# Designing a minibinder against a DUF4468 domain-containing protein

The target is a DUF4468 domain-containing protein from Hymenobacter nivis.

Target sequence: MWAGRSMFAAMWKPLLLLCLLARAAAAQTTLPLDSVSGKVTYTGVVQVPGASAAELYSRGREWFAYTFGSSKTVLEMDDYEAGKLIGRAYAQFDFAAGIGRPQPWALWRKIKVEVKEGKYRYTISDFVLGGPISQPDASTHPLESWLAPTIARGKRPGNMVLSVIAGADATGKQEAASLQAAMGKKPGGDF

Starting binder sequence: SIAKEIFAKLESGELDILEFKEASEDAAEYLTEKGLDEEIDELYYYIVKGWDHYLEKEKEKNQ

A model of the two together, with the target as the first chain:
């Protein structure tokens, strides 16, 4: 399973790079990474005993509808037969380059909900940093690309990088919690 | 302006991307302390342009 990583002491160049990346990821960032892709990912499998796949799908669709009313959030897949919901969601967070005035920056990510009888899996990933909301023509960047130079150099994150990490983490955690609350809720008593 | 100067140094290669970030953070602290709001706004604009420049150069290396 971890053969490449367990052999890193035996392979000089690639093991040094893997060691630096692993150490930097554990020491320089607080964001959860998927072990296979290396991408920032908030995920879980949640049991909901007694809920049918159809019920869970309906709850997931409602969560998307009520939680994301912005025209910048788009439901990209709505596949009842496969039990899949995929949306690209928009959020804002406070970016700061120093201790002074923060500036709202755009953050997109994908949210996938996969339902089966009595359980579901959520995956929040593919974070994309859009920069200041005041500059809608600014380029977008994968979050990992934005963080990579800090990790590769092993430097302590500055305020700019820390604010991005905090914004992404708050977004991912708040959305996972909000989704979990919605998916665990039974319909009102009169339904 | 201090923002334009820092960006020009990134463009020229005098600063790498981490040095650009450090210089930009130092400038942000200075400008905030002095209450120079328009220069802070300009700095944030050039932070975005610097990052765009860096990432476009990284894409060219992968081509």
């Amino acid at each position: 399973m971890w053969a490449g990583r367990s052999m890193f002491a035996a392979m000089w160049k690639p093991l040094l790079l893997l060691c630096l990346l692993a150490r930097a990821a554990a020491a320089q960032t607080t964001l959860p990474l998927d072990s296979v892709s290396g991408k920032v990912t908030y995920t879980g499998v949640v049991q909901v005993p007694g809920a049918s796949a159809a019920e869970l799908y309906s709850r997931g669709r409602e969560w998307f509808a009520y939680t994301f009313g912005s025209s910048k959030t788009v439901l990209e897949m709505d596949d009842y037969e496969a039990g899949k919901l995929i949306g690209r969601a928009y959020a804002q967070f406070d970016f700061a380059a120093g201790i002074g005035r923060p500036q709202p920056w755009a953050l997109w990510r994908k949210i996938k909900v996969e339902v089966k009888e009595g359980k579901y899996r959520y995956t929040i990933s593919d974070f994309v940093l859009g920069g200041p909301i005041s500059q809608p023509d600014a380029s977008t960047h994968p979050l990992e690309s934005w963080l990579a130079p800090t990790i590769a150099r092993g430097k302590r994150p500055g305020n700019m990088v820390l604010s991005v990490i905090a914004g992404a983490d708050a977004t991912g955690k708040q959305e996972a919690a909000s989704l979990q609350a919605a998916m665990g809720k039974k319909p009102g008593g009169d339904f | 302006s201090i923002a334009k100067e820092i960006f020009a140094k990134l463009e020229s290669g005098e600063l790498d991307i981490l040095e650009f970030k450090e210089a930009s953070e130092d400038a942000a602290e200075y400008l905030t302390e002095k209450g120079l709001d328009e220069e802070i706004d300009e700095l944030y604009y050039y932070i975005v342009k610097g990052w765009d420049h860096y990432l476009e150069k990284e894409k060219e290396k992968n081509q």

All structures here are computed, and whether a change helps or harms binding is a prediction that no measurement has confirmed.

## The target surface around N159, M160 and H141

Round 1 makes the binder mutation E25M, which is predicted to bind worse than the starting design. E25, on the binder's second helix, lies against the target's A97, G158 and M160 and hydrogen-bonds to the backbone of N159 and M160. These last residues begin a target helix, where exposed backbone NH groups typically welcome a carboxylate. Methionine is a poor partner for such groups, which may be why the variant cannot be placed reliably on the target. The starting design remains the incumbent, the best so far and the basis for the next round.

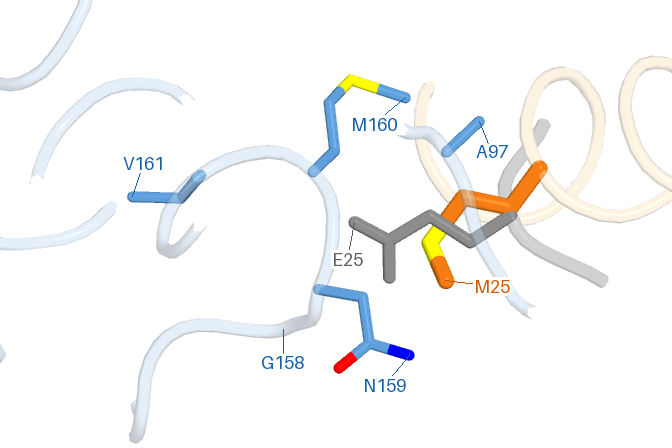
Binder mutation E25M near the target's A97 and G158 to V161, with the old side chain in gray, the new one in orange and target residues in blue. Only one of the repeated predictions is pictured each time, with dashes for its possible hydrogen bonds; the text counts only contacts that most of the models share.

In round 2, E25F/T32N is predicted to bind more weakly. Phenylalanine cannot reproduce the backbone hydrogen bonds of E25, while asparagine replaces a threonine that rests on the target's G100 from further along the same binder helix. The modelled arrangement is uncertain and the mutations' effects cannot be separated. Both are dropped.

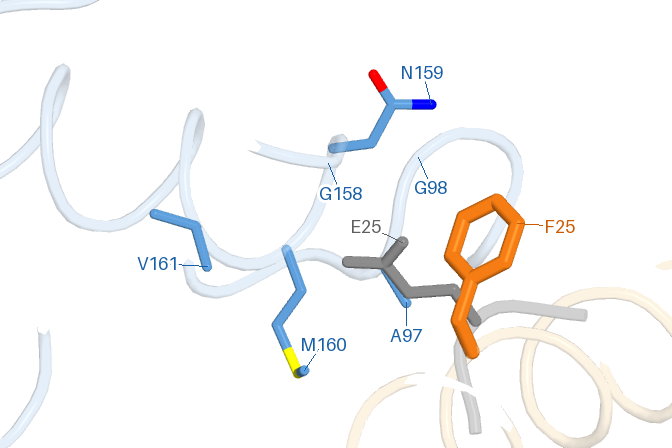
E25F beside the target's A97, G98 and G158 to V161.

Round 3 tries E25Y/L55F, and the pair is predicted to diminish binding. Tyrosine has a polar hydroxyl, but carries it on a long, rigid ring that seems ill suited to the carboxylate's site. L55, on the binder's third helix, touches the target's H141 and S145. With no trustworthy model of the complex, we cannot tell how phenylalanine fares there. The incumbent stays.

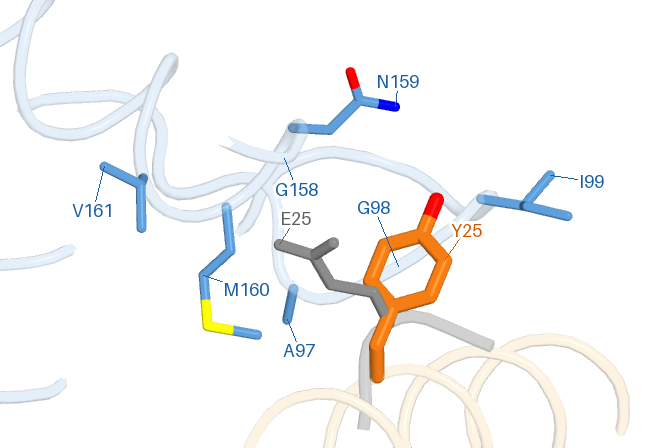
E25Y with the target's A97 to I99 and G158 to V161.

The mutations of round 4, D37W/D52Y, are predicted to be damaging. Both replace aspartates on the binder's third helix with large aromatics. D37 takes part in a backbone hydrogen bond with the target's R101, and D52 hydrogen-bonds to the target's H141. The variant has no well-defined position on the target, so its new contacts are unknown, and it is set aside.

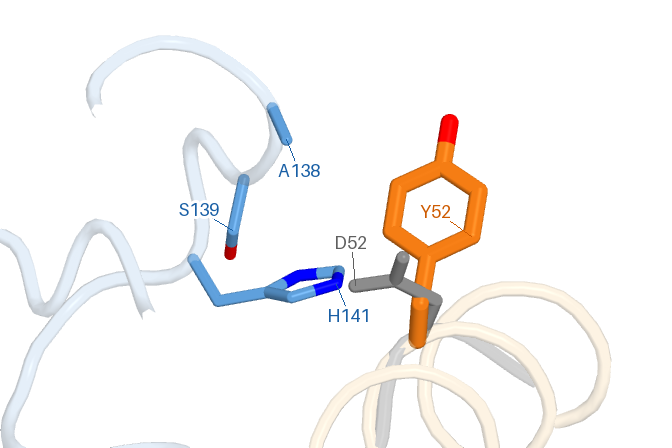
D52Y near the target's A138, S139 and H141.

Round 5 tests D52Y alone, and it too is predicted to bind worse. The binder's placement is again doubtful, but the loss now belongs to a single mutation. A reasonable inference is that the target's H141 is better served by a short hydrogen-bonding partner than by a bulky ring. D52 is retained, and the separate effect of D37W stays unknown.

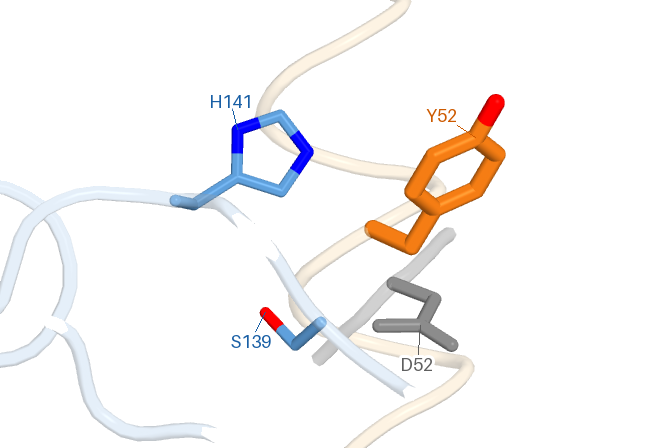
D52Y beside the target's S139 and H141.

For E25R, in round 6, the prediction is weaker binding. Arginine reverses the charge and offers hydrogen-bond donors where the backbone of the target's N159 and M160 appears to need an acceptor. No dependable binding geometry emerges, and the starting design is kept.

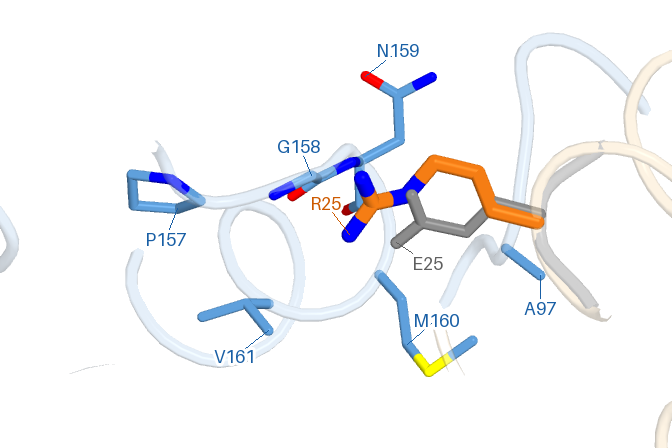
E25R, with the variant laid onto the earlier design's pose, near the target's A97 and P157 to V161.

## The binder's third helix and the surface it covers

Round 7 introduces I47K, which is predicted to bind far worse. The binder's I47 sits against the target's M160, a pairing of nonpolar side chains. Lysine would bring a charge into that contact, and burying a charge without a partner is costly because it must shed its water. This explanation is plausible but cannot be checked, since the modelled complex is unreliable. I47 stays.

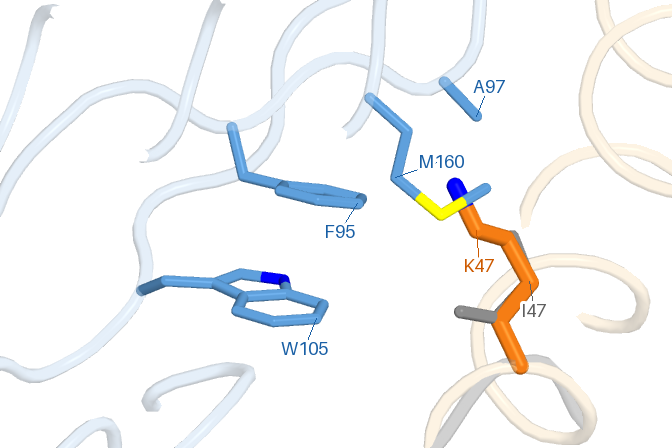
I47K, with the variant laid onto the earlier design's pose, among the target's F95, A97, W105 and M160.

D41A, in round 8, is predicted to diminish binding. The binder's D41 forms a salt bridge with R101 in a target loop, and alanine has neither the charge nor the reach to maintain it. The variant's position on the target becomes uncertain, suggesting that this ion pair helps hold the helix in place. The mutation is discarded.

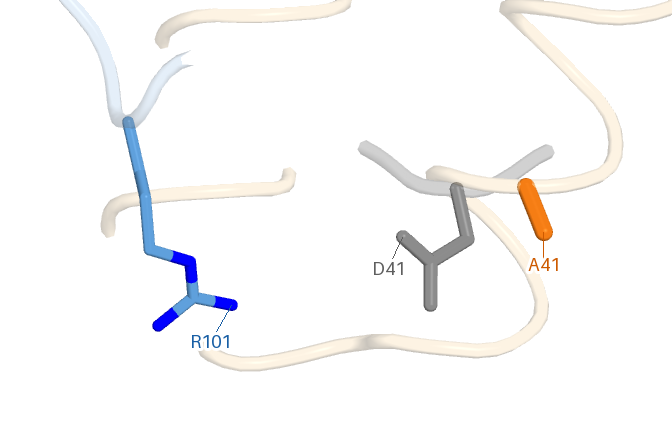
D41A opposite the target's R101.

Round 9 makes W51M, which is predicted to bind more tightly. The binder's W51 lies against the target's W146 and P149, whereas methionine keeps only W146. Elsewhere, the binder's T32 loses touch with the target's G100, and its Y45 with the target's Q135. These lost contacts do not explain the gain, although a flexible nonpolar chain may settle against W146 more easily than a rigid indole. The W51M design becomes the incumbent.

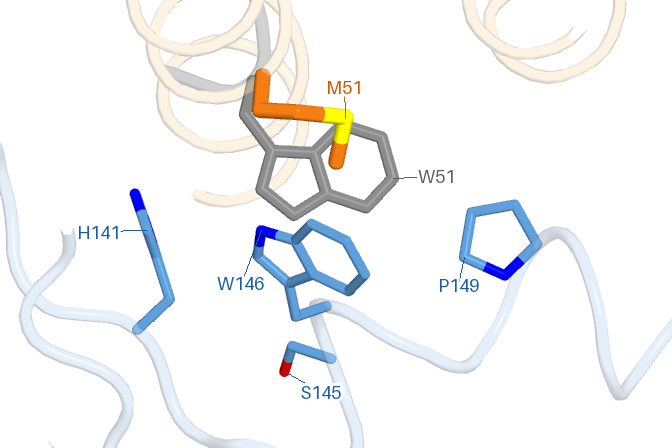
W51M with the target's H141, S145, W146 and P149.

In round 10, Y44E is predicted to be damaging relative to this new incumbent. The binder's Y44 does two jobs: it nestles against the target's F95, A97, R101 and Q103, and it hydrogen-bonds to the backbone of A97 and R101. Glutamate keeps F95 and Q103, reaches P132 and hydrogen-bonds to W105, but gives up A97 and R101.

Other binder residues shift as well. Y45 regains the target's Q135 and D52 bonds to S139, while K21 loses a hydrogen bond to T150. The new interactions apparently do not make up for tyrosine's hold on the target loop, and Y44 is retained.

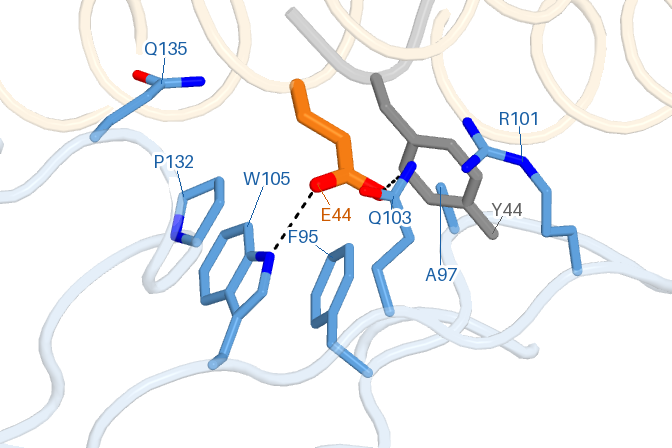
Y44E among the target's F95, A97, R101, Q103, W105, P132 and Q135.

Round 11 combines E22D/Y44F, and the variant is predicted to bind worse. On the binder's second helix, E22 only grazes the target's K155, and the shorter aspartate makes no lasting contact. F44 still meets the target's F95 and Q103, but loses A97 and R101, including the backbone hydrogen bonds. The binder's T32 returns to the target's G100. The missing tyrosine hydroxyl is a likely cause of the decline, though E22D may contribute. Neither mutation is kept.

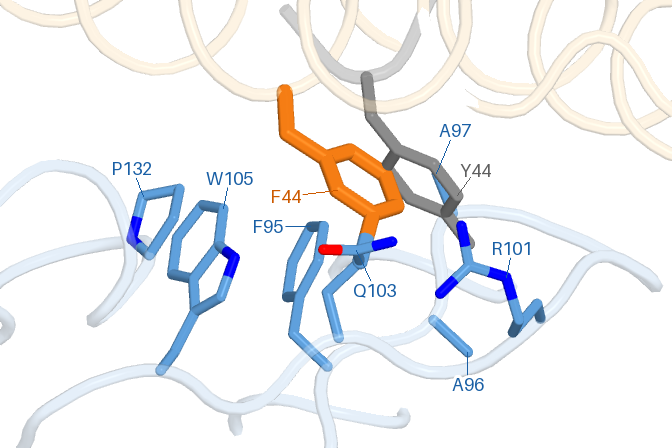
Y44F with the target's F95 to A97, R101, Q103, W105 and P132.

With L18K/Y44F, in round 12, the design is predicted to bind much more weakly. Besides removing the hydroxyl at position 44, this puts a positive charge at binder position 18, where leucine rests on the target's P149, T150 and R153. Repulsion from R153 could explain why the loss exceeds that of round 11, but lysine is not tested alone and the complex cannot be modelled with confidence. The incumbent still carries only W51M.

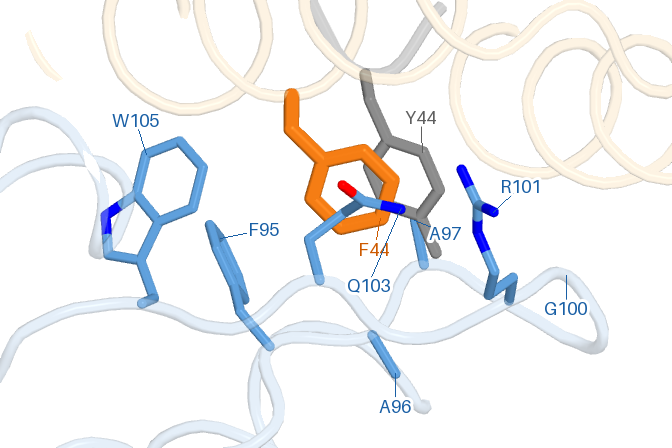
Y44F near the target's F95 to A97, G100, R101, Q103 and W105.

## The binder's second helix and its neighbours

Round 13 makes E25D, which is predicted to boost binding greatly. In the incumbent, E25 touches the target's G158 and M160 and hydrogen-bonds to the backbone of N159 and M160. Aspartate preserves those bonds, adds one to the backbone of G98, and fits against G98, N159 and M160 instead. The binder's E29 also comes into contact with the target's I99.

The charge is unchanged, but the side chain is a methylene shorter. That seems to let the carboxylate bridge the target's G98 loop and the helix starting at N159. A need for a compact acceptor would also account for the poorer predictions with methionine, phenylalanine, tyrosine and arginine. E25D joins W51M in the incumbent.

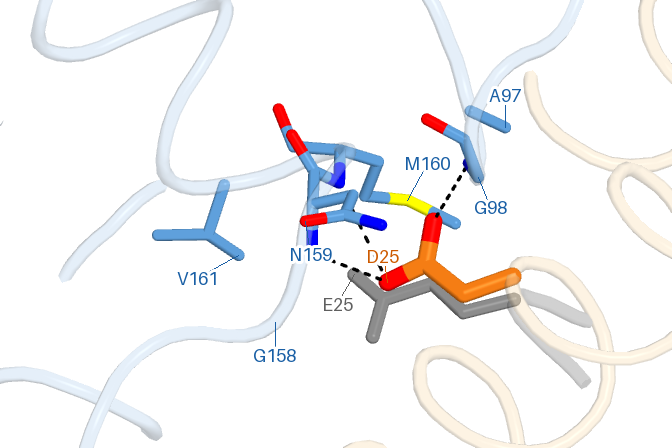
E25D between the target's A97 and G98 and its G158 to V161 segment.

Round 14 tries L18K/T32Y, which is predicted to be severely damaging. The binder's L18 here touches the target's P149, T150, R153 and K155, so lysine would face positively charged neighbours. Tyrosine adds considerable bulk where the binder's T32 meets the target's G100. No credible bound arrangement is found. Both variants containing L18K fare very poorly, which casts suspicion on it, although each has a second mutation. The incumbent is unchanged.

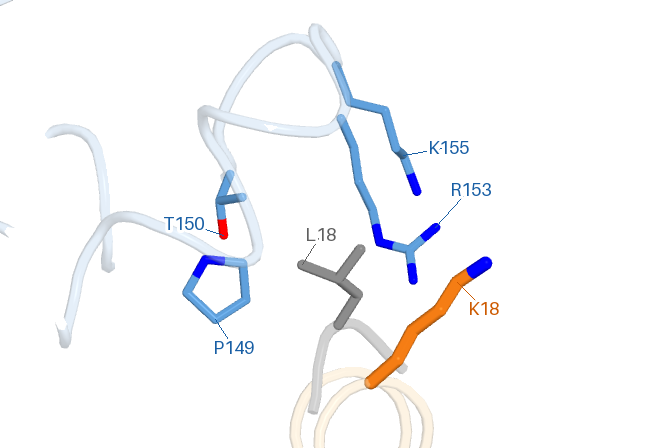
L18K facing the target's P149, T150, R153 and K155.

In round 15, L18N/I40L is predicted to bind better. Where leucine offered only nonpolar contact, the binder's N18 hydrogen-bonds to the target's T150 and to the backbone of P149. It stays against R153 but leaves K155. On the binder's third helix, I40 only brushes the target's R101, and L40 is similarly marginal beside G100 and R101.

Meanwhile, the binder's K21 gains contact with the target's W146, its E22 forms a salt bridge with R153, and its Y44 loses a contact with A96. A neutral amide plausibly suits this site by making hydrogen bonds without adding positive charge, but the credit cannot be divided between the mutations. Both are carried forward.

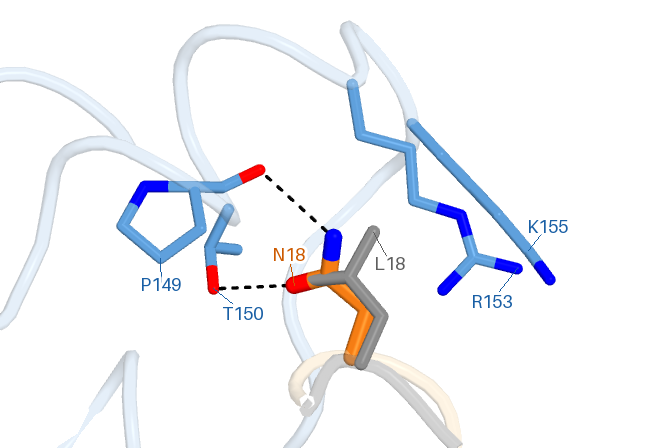
L18N with the target's P149, T150, R153 and K155.

Round 16 makes D25E/Y44V, and the result is predicted to bind far more weakly. Glutamate at binder position 25 still bonds to the backbone of the target's N159 and M160, but loses G98. Valine at position 44 touches only the target's Q103, giving up F95 and the backbone bonds to A97 and R101. The binder's E29 and T32 both lose the target's I99, and T32 also loses G100. Much of the hold on this loop therefore disappears. Earlier rounds suggest that both mutations contribute, and neither is adopted.

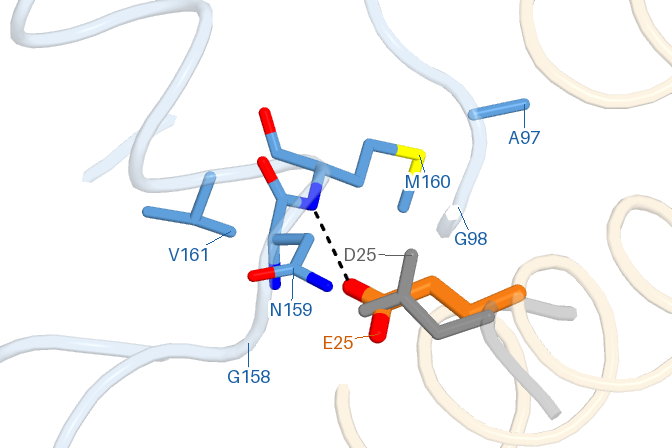
D25E near the target's A97, G98 and G158 to V161.

## The interface as a whole

The best design is the one from round 15, carrying L18N/E25D/I40L/W51M. Its interface is modelled with confidence, and it is predicted to bind far better than the starting design.

Final binder sequence: SIAKEIFAKLESGELDINEFKEASDDAAEYLTEKGLDEELDELYYYIVKGMDHYLEKEKEKNQ

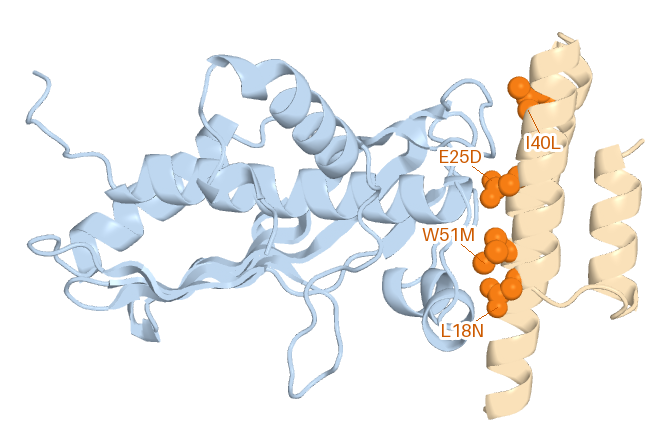
The whole final complex, with the target in pale blue, the binder in pale orange and the side chains that differ from the start as orange spheres.

The predictions favor a binder that engages the target's exposed backbone. Aspartate at binder position 25 bonds to G98, N159 and M160, and gives the largest predicted gain from a single mutation. Tyrosine at position 44 combines a ring against the target's F95 and Q103 with backbone bonds to A97 and R101. Asparagine at position 18 suits the target's P149 and T150, though it is tested only together with I40L.

Around these, the predictions favor an acid at binder position 41 for the target's R101, aspartate at 52 for H141, a nonpolar residue at 47 for M160, and methionine over tryptophan at 51 for W146. The binder's K21 against the target's W146, M160 and V161, and its V48 against W105 and P132, also belong to the modelled interface but are never varied.

The predictions argue against long, bulky or positive side chains at binder position 25, replacing Y44, removing the charge at 41, lysine at 47 and tyrosine at 52. Lysine at position 18, beside the target's R153 and K155, is probably also best avoided.